# Designing a minibinder for a Mesorhizobium protein

A methionine on a target helix offers a flexible, nonpolar side chain among charged neighbours. It belongs to an ABC-three component systems C-terminal domain-containing protein from an unclassified Mesorhizobium.

Target sequence: MSQVAVLIEKLNAQIQSGEQVDSFIDALQMFVDHREDEEIVGLEDKLAYVGRSDEIKSALKKKELFQKKLMALEPFSSAQKIFAIFLSRIHEVFEAHIMHNGQALDRTSVECVVEEKIINPTIAEIDASVGSDHLLITHTLIKGMIFWLADRCWVRWH

Starting binder: SRDARVAAWIDRNEDRLRALARDLGMTDEEIDRWLAFRRAKPIETGLQILRDLLPDRAEEIDAVLQ

Predicted starting complex, target first:
Amino acid sequence: MSQVAVLIEKLNAQIQSGEQVDSFIDALQMFVDHREDEEIVGLEDKLAYVGRSDEIKSALKKKELFQKKLMALEPFSSAQKIFAIFLSRIHEVFEAHIMHNGQALDRTSVECVVEEKIINPTIAEIDASVGSDHLLITHTLIKGMIFWLADRCWVRWH
Amino acid sequence: SRDARVAAWIDRNEDRLRALARDLGMTDEEIDRWLAFRRAKPIETGLQILRDLLPDRAEEIDAVLQ
């Protein structure tokens, strides 16, 4: 059973019992902190810079969906851990395959990396679990996490 | 203390925080649980999330966290 599948079961139990945490775990806290080392700051400017201005409105809504889930579920340690795992995975994939490419990838190539290395593996992992009515991991929510990280300068498309 | 400053800020801004959470689509039960968490556990990381969601309060939040 995957680590995420175990955490989904624990989340369901924590919500039922009302057990809560008193802090963010270190890995999640890291992503909440903004990075200040990028010339183009913020989700809208980053999308415009790479010719994705048509996505701005949709991207802001997907970012808000993740922000809602983060706020609603952050009292539960298992939810914090699940989010930290996914955010770390996204950051590592962007660092390895998108941000450190010596040539800018075109939009289709970036989307292939995102689908193959982030979205499809994450959904497959969730589909192997019992699931949770309180945290439905969808394509839209994963995109929301990507856009949230971009807004906080943890990832970029250029 | 920082904890007392954070708790006071949350109390002072409760109506604004409830409006924010409702705009994001949280239920009344989720909002109550979230605010109880924020008051009981006035952690720096939680205010940093709010700083992004309430940019007009960012200076207040920074002052509270010092």

All structures and binding outcomes here are a computer model's predictions, not measurements. Each variant carries substitutions in the binder and is compared with the template, the best design so far.

## 1. W34I

Problem: W34, on binder helix 2, rests against target M71. What happens with isoleucine?

Solution: Predicted affinity decreases. I34 touches target P75 instead, and binder L24 and M26 also lose target M71. The large ring probably organizes this patch.

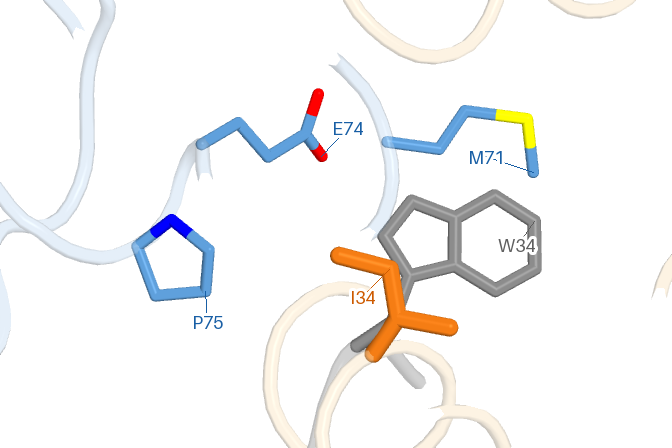
W34I near target M71, E74 and P75, with the old side chain gray, the new one orange and target residues blue. In every panel, a dashed line is a polar contact in that particular model; the text follows the consensus of the predictions, so the two can differ.

## 2. L24F

Problem: L24, on binder helix 1, contacts target E64, K68 and M71. How does phenylalanine fare?

Solution: Predicted binding is essentially unchanged, and the template stays. F24 retains target K68 and M71 but loses E64; extra bulk apparently adds little.

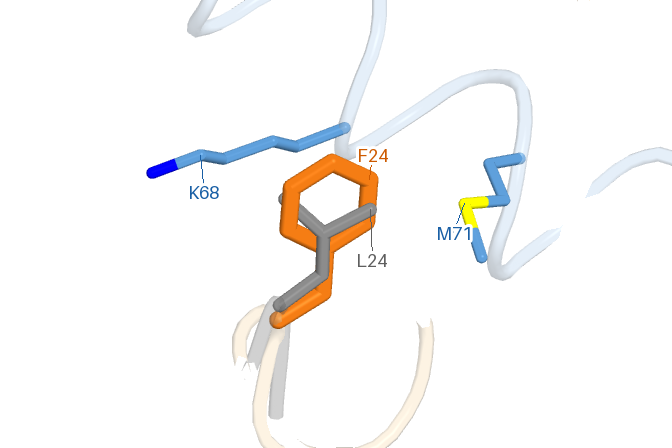
L24F near target K68 and M71, with the old binder overlaid on the new pose.

## 3. F37H

Problem: F37, on binder helix 2, lies against target V21, E74 and P75. What does histidine do?

Solution: Predicted binding is reduced. H37 keeps target P75 and hydrogen-bonds to Q20, which seemingly cannot repay the lost packing.

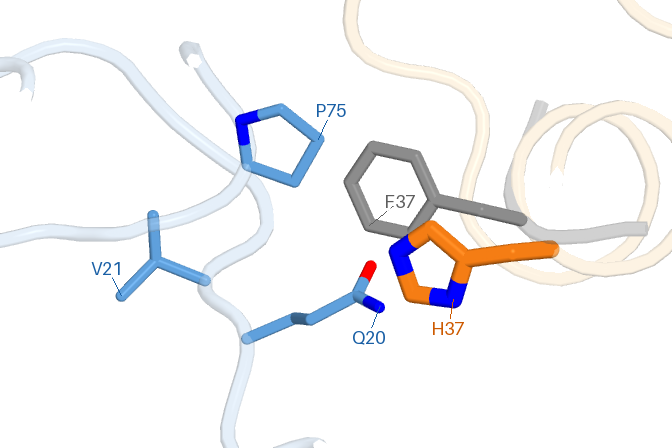
F37H near target Q20, V21 and P75, with the old binder overlaid on the new pose.

## 4. F37L

Problem: What if leucine replaces that same ring beside target V21, E74 and P75?

Solution: The result is a predicted loss. L37 meets target Q20 and P75 but leaves V21 and E74, suggesting that shape matters alongside hydrophobicity.

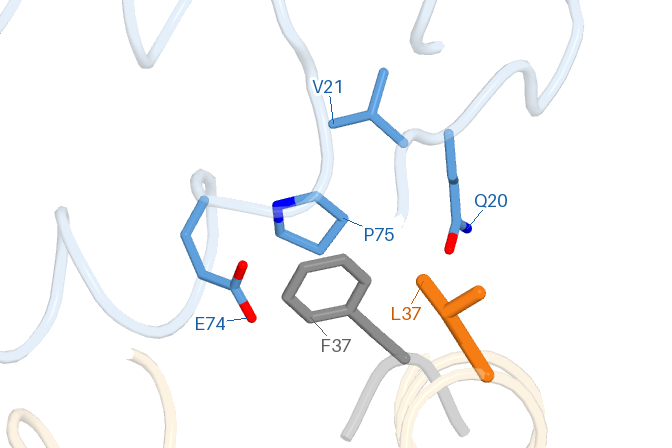
F37L near target Q20, V21, E74 and P75.

## 5. T45L+D52G

Problem: On binder helix 3, T45 touches target F24 and V32 and hydrogen-bonds to Q29, while binder D52 forms a salt bridge with target R152. What do leucine and glycine bring?

Solution: Predicted affinity decreases, and no reliable pose emerges. Both polar side chains are gone, but their effects cannot be separated.

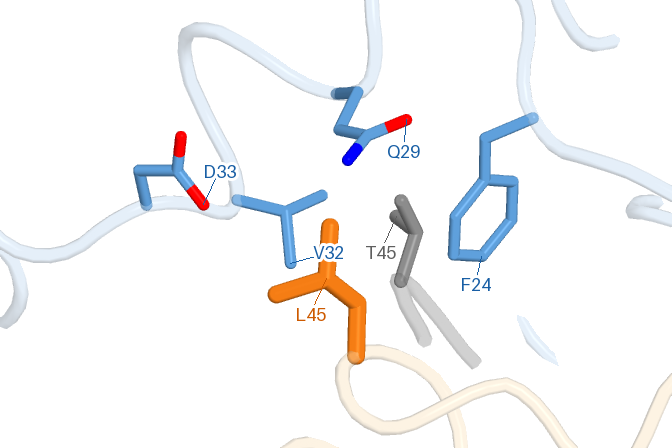
T45L near target F24, Q29, V32 and D33.

## 6. R33L+F37E

Problem: On binder helix 2, R33 meets target F76, and F37 meets target V21, E74 and P75. What follows from leucine and glutamate?

Solution: Predicted binding is sharply reduced. The pose is too uncertain to interpret, though placing negative charge near target E74 may contribute.

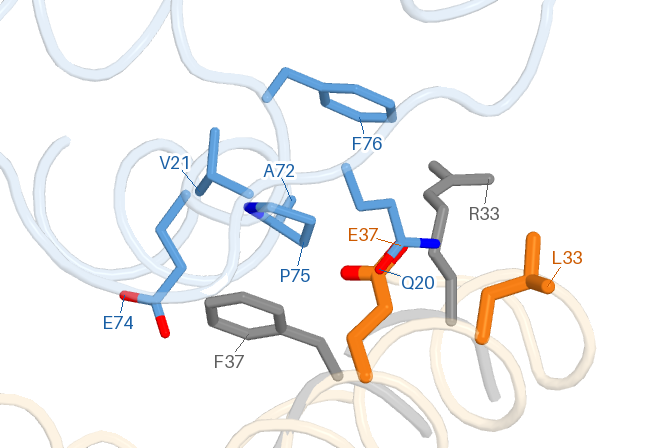
R33L+F37E overlaid on the earlier pose, near target Q20, V21, A72, E74, P75 and F76.

## 7. A21L+T45S

Problem: A21, on binder helix 1, grazes target M71; binder T45 contacts target F24, Q29 and V32. What if one grows and the other shrinks?

Solution: Predicted affinity increases greatly, and this becomes the template. The pose shifts: L21 covers target M71 and A72, S45 keeps the hydrogen bond to target Q29, and binder W34 bonds to the target M71 backbone. Added nonpolar packing plausibly helps, but neither substitution is tested alone.

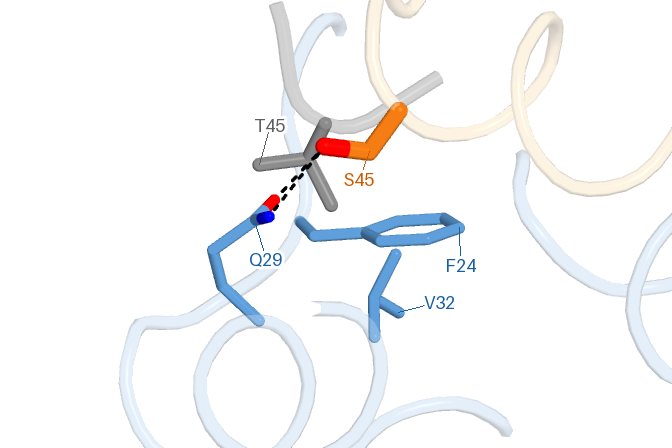
T45S near target F24, Q29 and V32.

## 8. V6I+L24V

Problem: On binder helix 1, V6 has no lasting target contact, while L24 now touches target K68 and K69. How do isoleucine and valine compare?

Solution: Predicted binding is improved, and both are carried forward. Their contact partners stay the same, but binder D23 gains packing against target K68. Smaller valine may let the helix settle, or I6 may act through the fold.

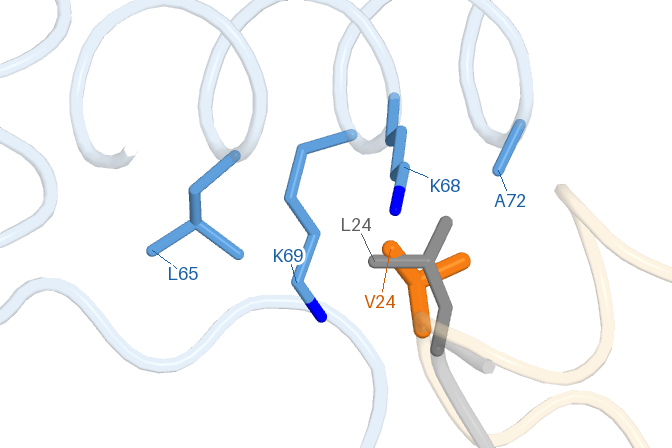
L24V near target L65, K68, K69 and A72.

## 9. M26L+I49A

Problem: Binder loop residue M26 touches target A72; I49, on binder helix 3, sits among target F24, V32, Q67 and L70. What do leucine and alanine do?

Solution: This is a far poorer predicted binder. L26 retains target A72, whereas A49 only brushes target Q67. Emptying a largely hydrophobic pocket is the likelier cause, though it is not isolated.

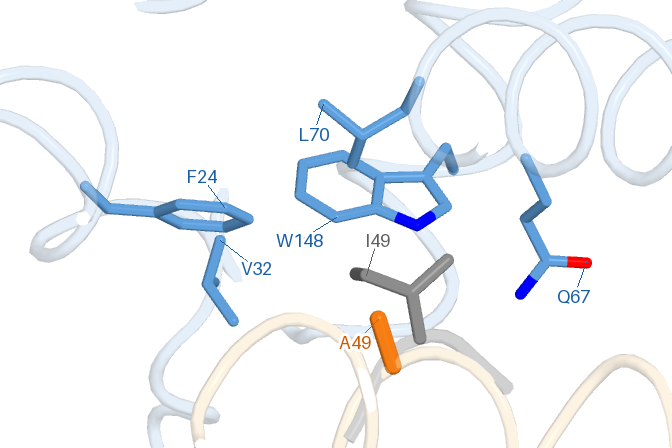
I49A near target F24, V32, Q67, L70 and W148.

## 10. D23A

Problem: D23, on binder helix 1, lies against target K68 in a salt bridge. What happens with alanine?

Solution: The predicted loss is large. A23 makes no persistent target contact, suggesting that the charge pair is an important anchor.

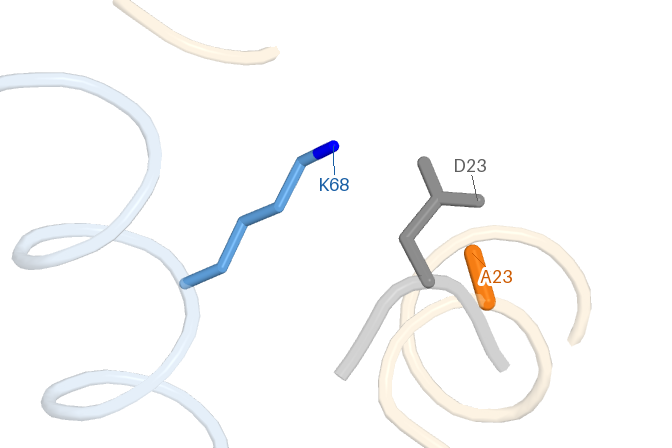
D23A near target K68.

## 11. L20N+F37Y

Problem: L20, on binder helix 1, contacts target M71, and binder F37 now touches target Q20. How does added polarity play out?

Solution: Predicted affinity decreases. Y37 keeps target Q20, but N20 merely skims target K68 and M71. Lost nonpolar cover may explain this, although tyrosine could contribute.

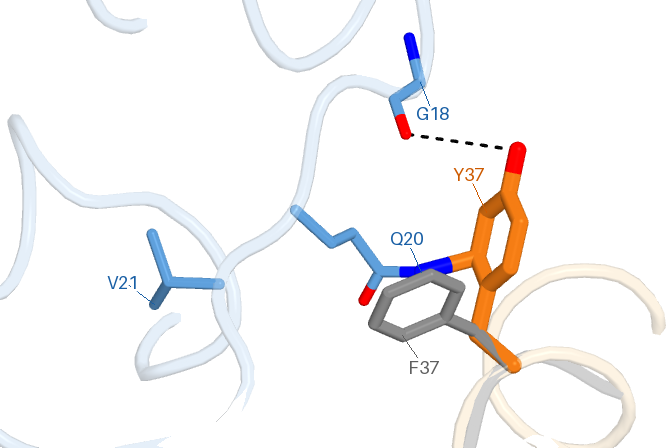
F37Y near target G18, Q20 and V21.

## 12. F37M

Problem: Binder F37 rests on target Q20. What does methionine do here?

Solution: A predicted gain makes this the template. M37 keeps target Q20 and adds P75 and F76. Its flexible, unbranched chain probably fits better than rings or branched leucine, though leucine and histidine are tested only before the pose shift.

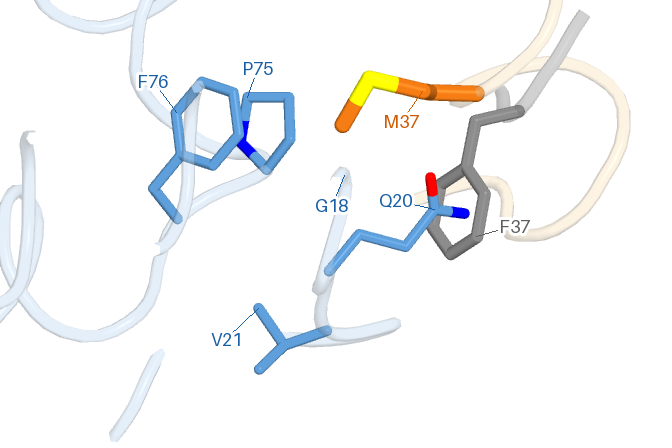
F37M near target G18, Q20, V21, P75 and F76.

## 13. V24L+I43P

Problem: Binder V24 touches target K68 and K69; binder loop residue I43 spans target V21 through F24, plus E74. What follows from leucine and proline?

Solution: Predicted binding is reduced. L24 retains both lysines, but P43 hardly reaches target D22 and E74. Proline may spoil the loop's fit; restoring leucine may also cost something.

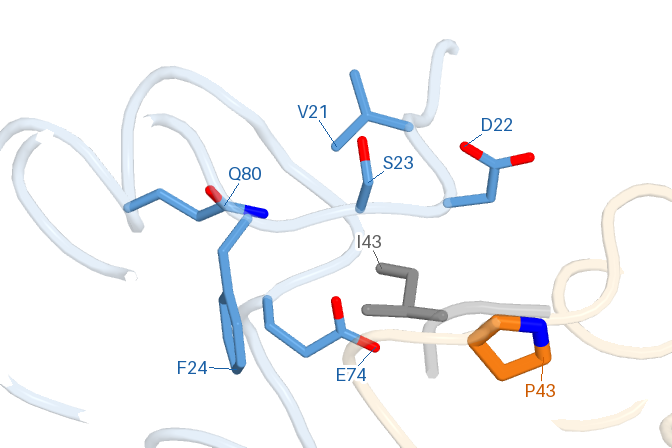
I43P near target V21, D22, S23, F24, E74 and Q80.

## 14. D23E+I43M

Problem: Binder D23 pairs with target K68, and binder I43 lines the target's V21–F24 loop. What if both lengthen?

Solution: The variant is a poorer predicted binder. E23 preserves the salt bridge, and M43 loses only target V21. These small contact changes leave the cause unclear.

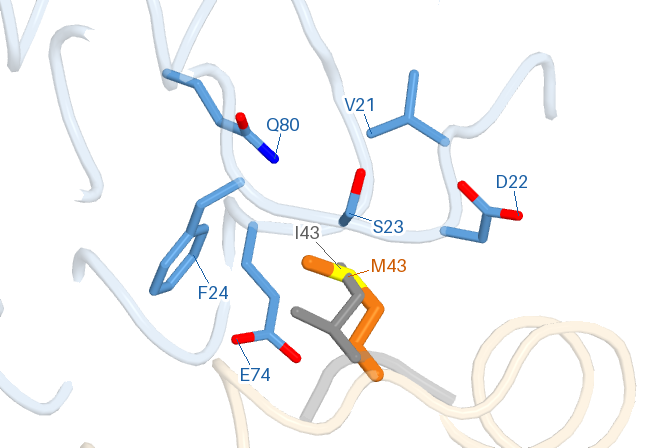
I43M near target V21, D22, S23, F24, E74 and Q80.

## 15. R38N

Problem: R38, on binder helix 2, forms a salt bridge with target E74, touches P75 and hydrogen-bonds to the V21 backbone. How does asparagine fare?

Solution: Predicted binding is about the same, so the template stays. N38 only grazes target E74 and P75; the contacts do not explain this tolerance.

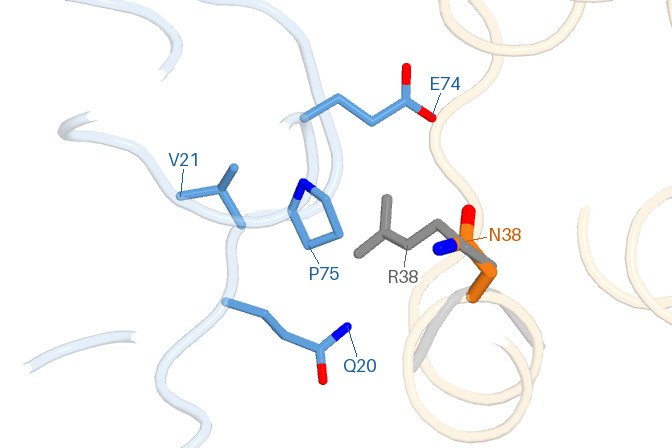
R38N near target Q20, V21, E74 and P75.

## 16. V24Q+I43S

Problem: Binder V24 meets target K68 and K69, and binder I43 meets target V21–F24 and E74. What if both become polar?

Solution: Predicted affinity decreases. Q24 hydrogen-bonds to target K69, while S43 keeps only glancing contacts. Lost loop packing may outweigh the new bonds.

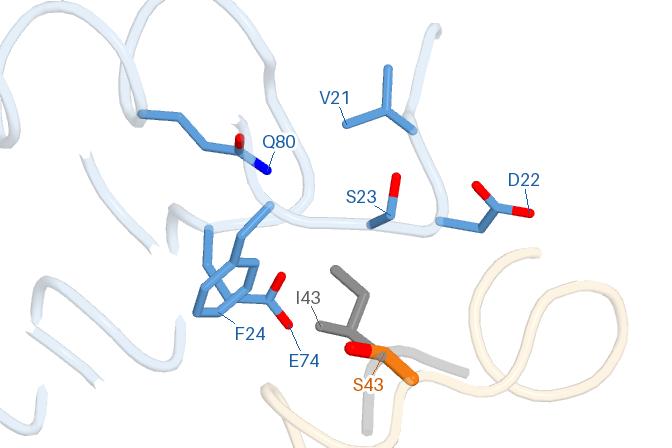
I43S near target V21, D22, S23, F24, E74 and Q80.

## What the target wants

The best design is variant 12, carrying V6I+A21L+L24V+F37M+T45S. It is a far better predicted binder than the start, with a confidently modelled interface.

Final binder: SRDARIAAWIDRNEDRLRALLRDVGMTDEEIDRWLAMRRAKPIESGLQILRDLLPDRAEEIDAVLQ

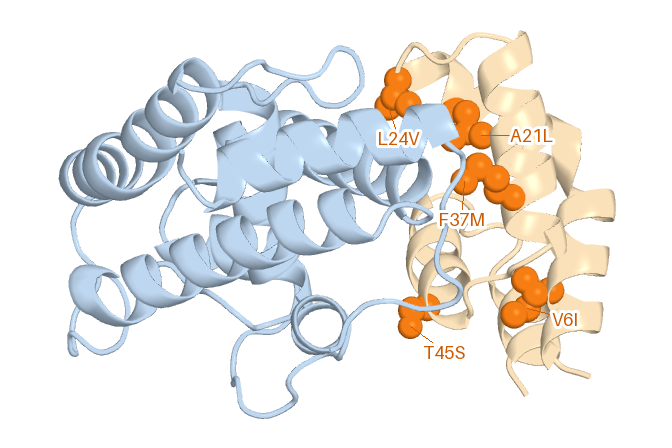
The final complex, target pale blue and binder pale orange, with side chains that differ from the start as orange spheres.

The predictions favor large nonpolar side chains around target M71, supplied by binder L20, L21 and W34, and an acid at binder position 23 facing target K68. They favor methionine at binder position 37, against target Q20, P75 and F76. Paired substitutions point less directly to isoleucine at binder positions 43 and 49, both contacting target F24, along with compact valine at 24 and a small hydroxyl side chain at 45 for target Q29.

The predictions disfavor removing the acid at binder position 23, shrinking W34 or I49, and trading nonpolar packing for polar groups. Binder R38 is replaceable by asparagine despite its salt bridge, so a modelled contact alone does not establish a residue's importance.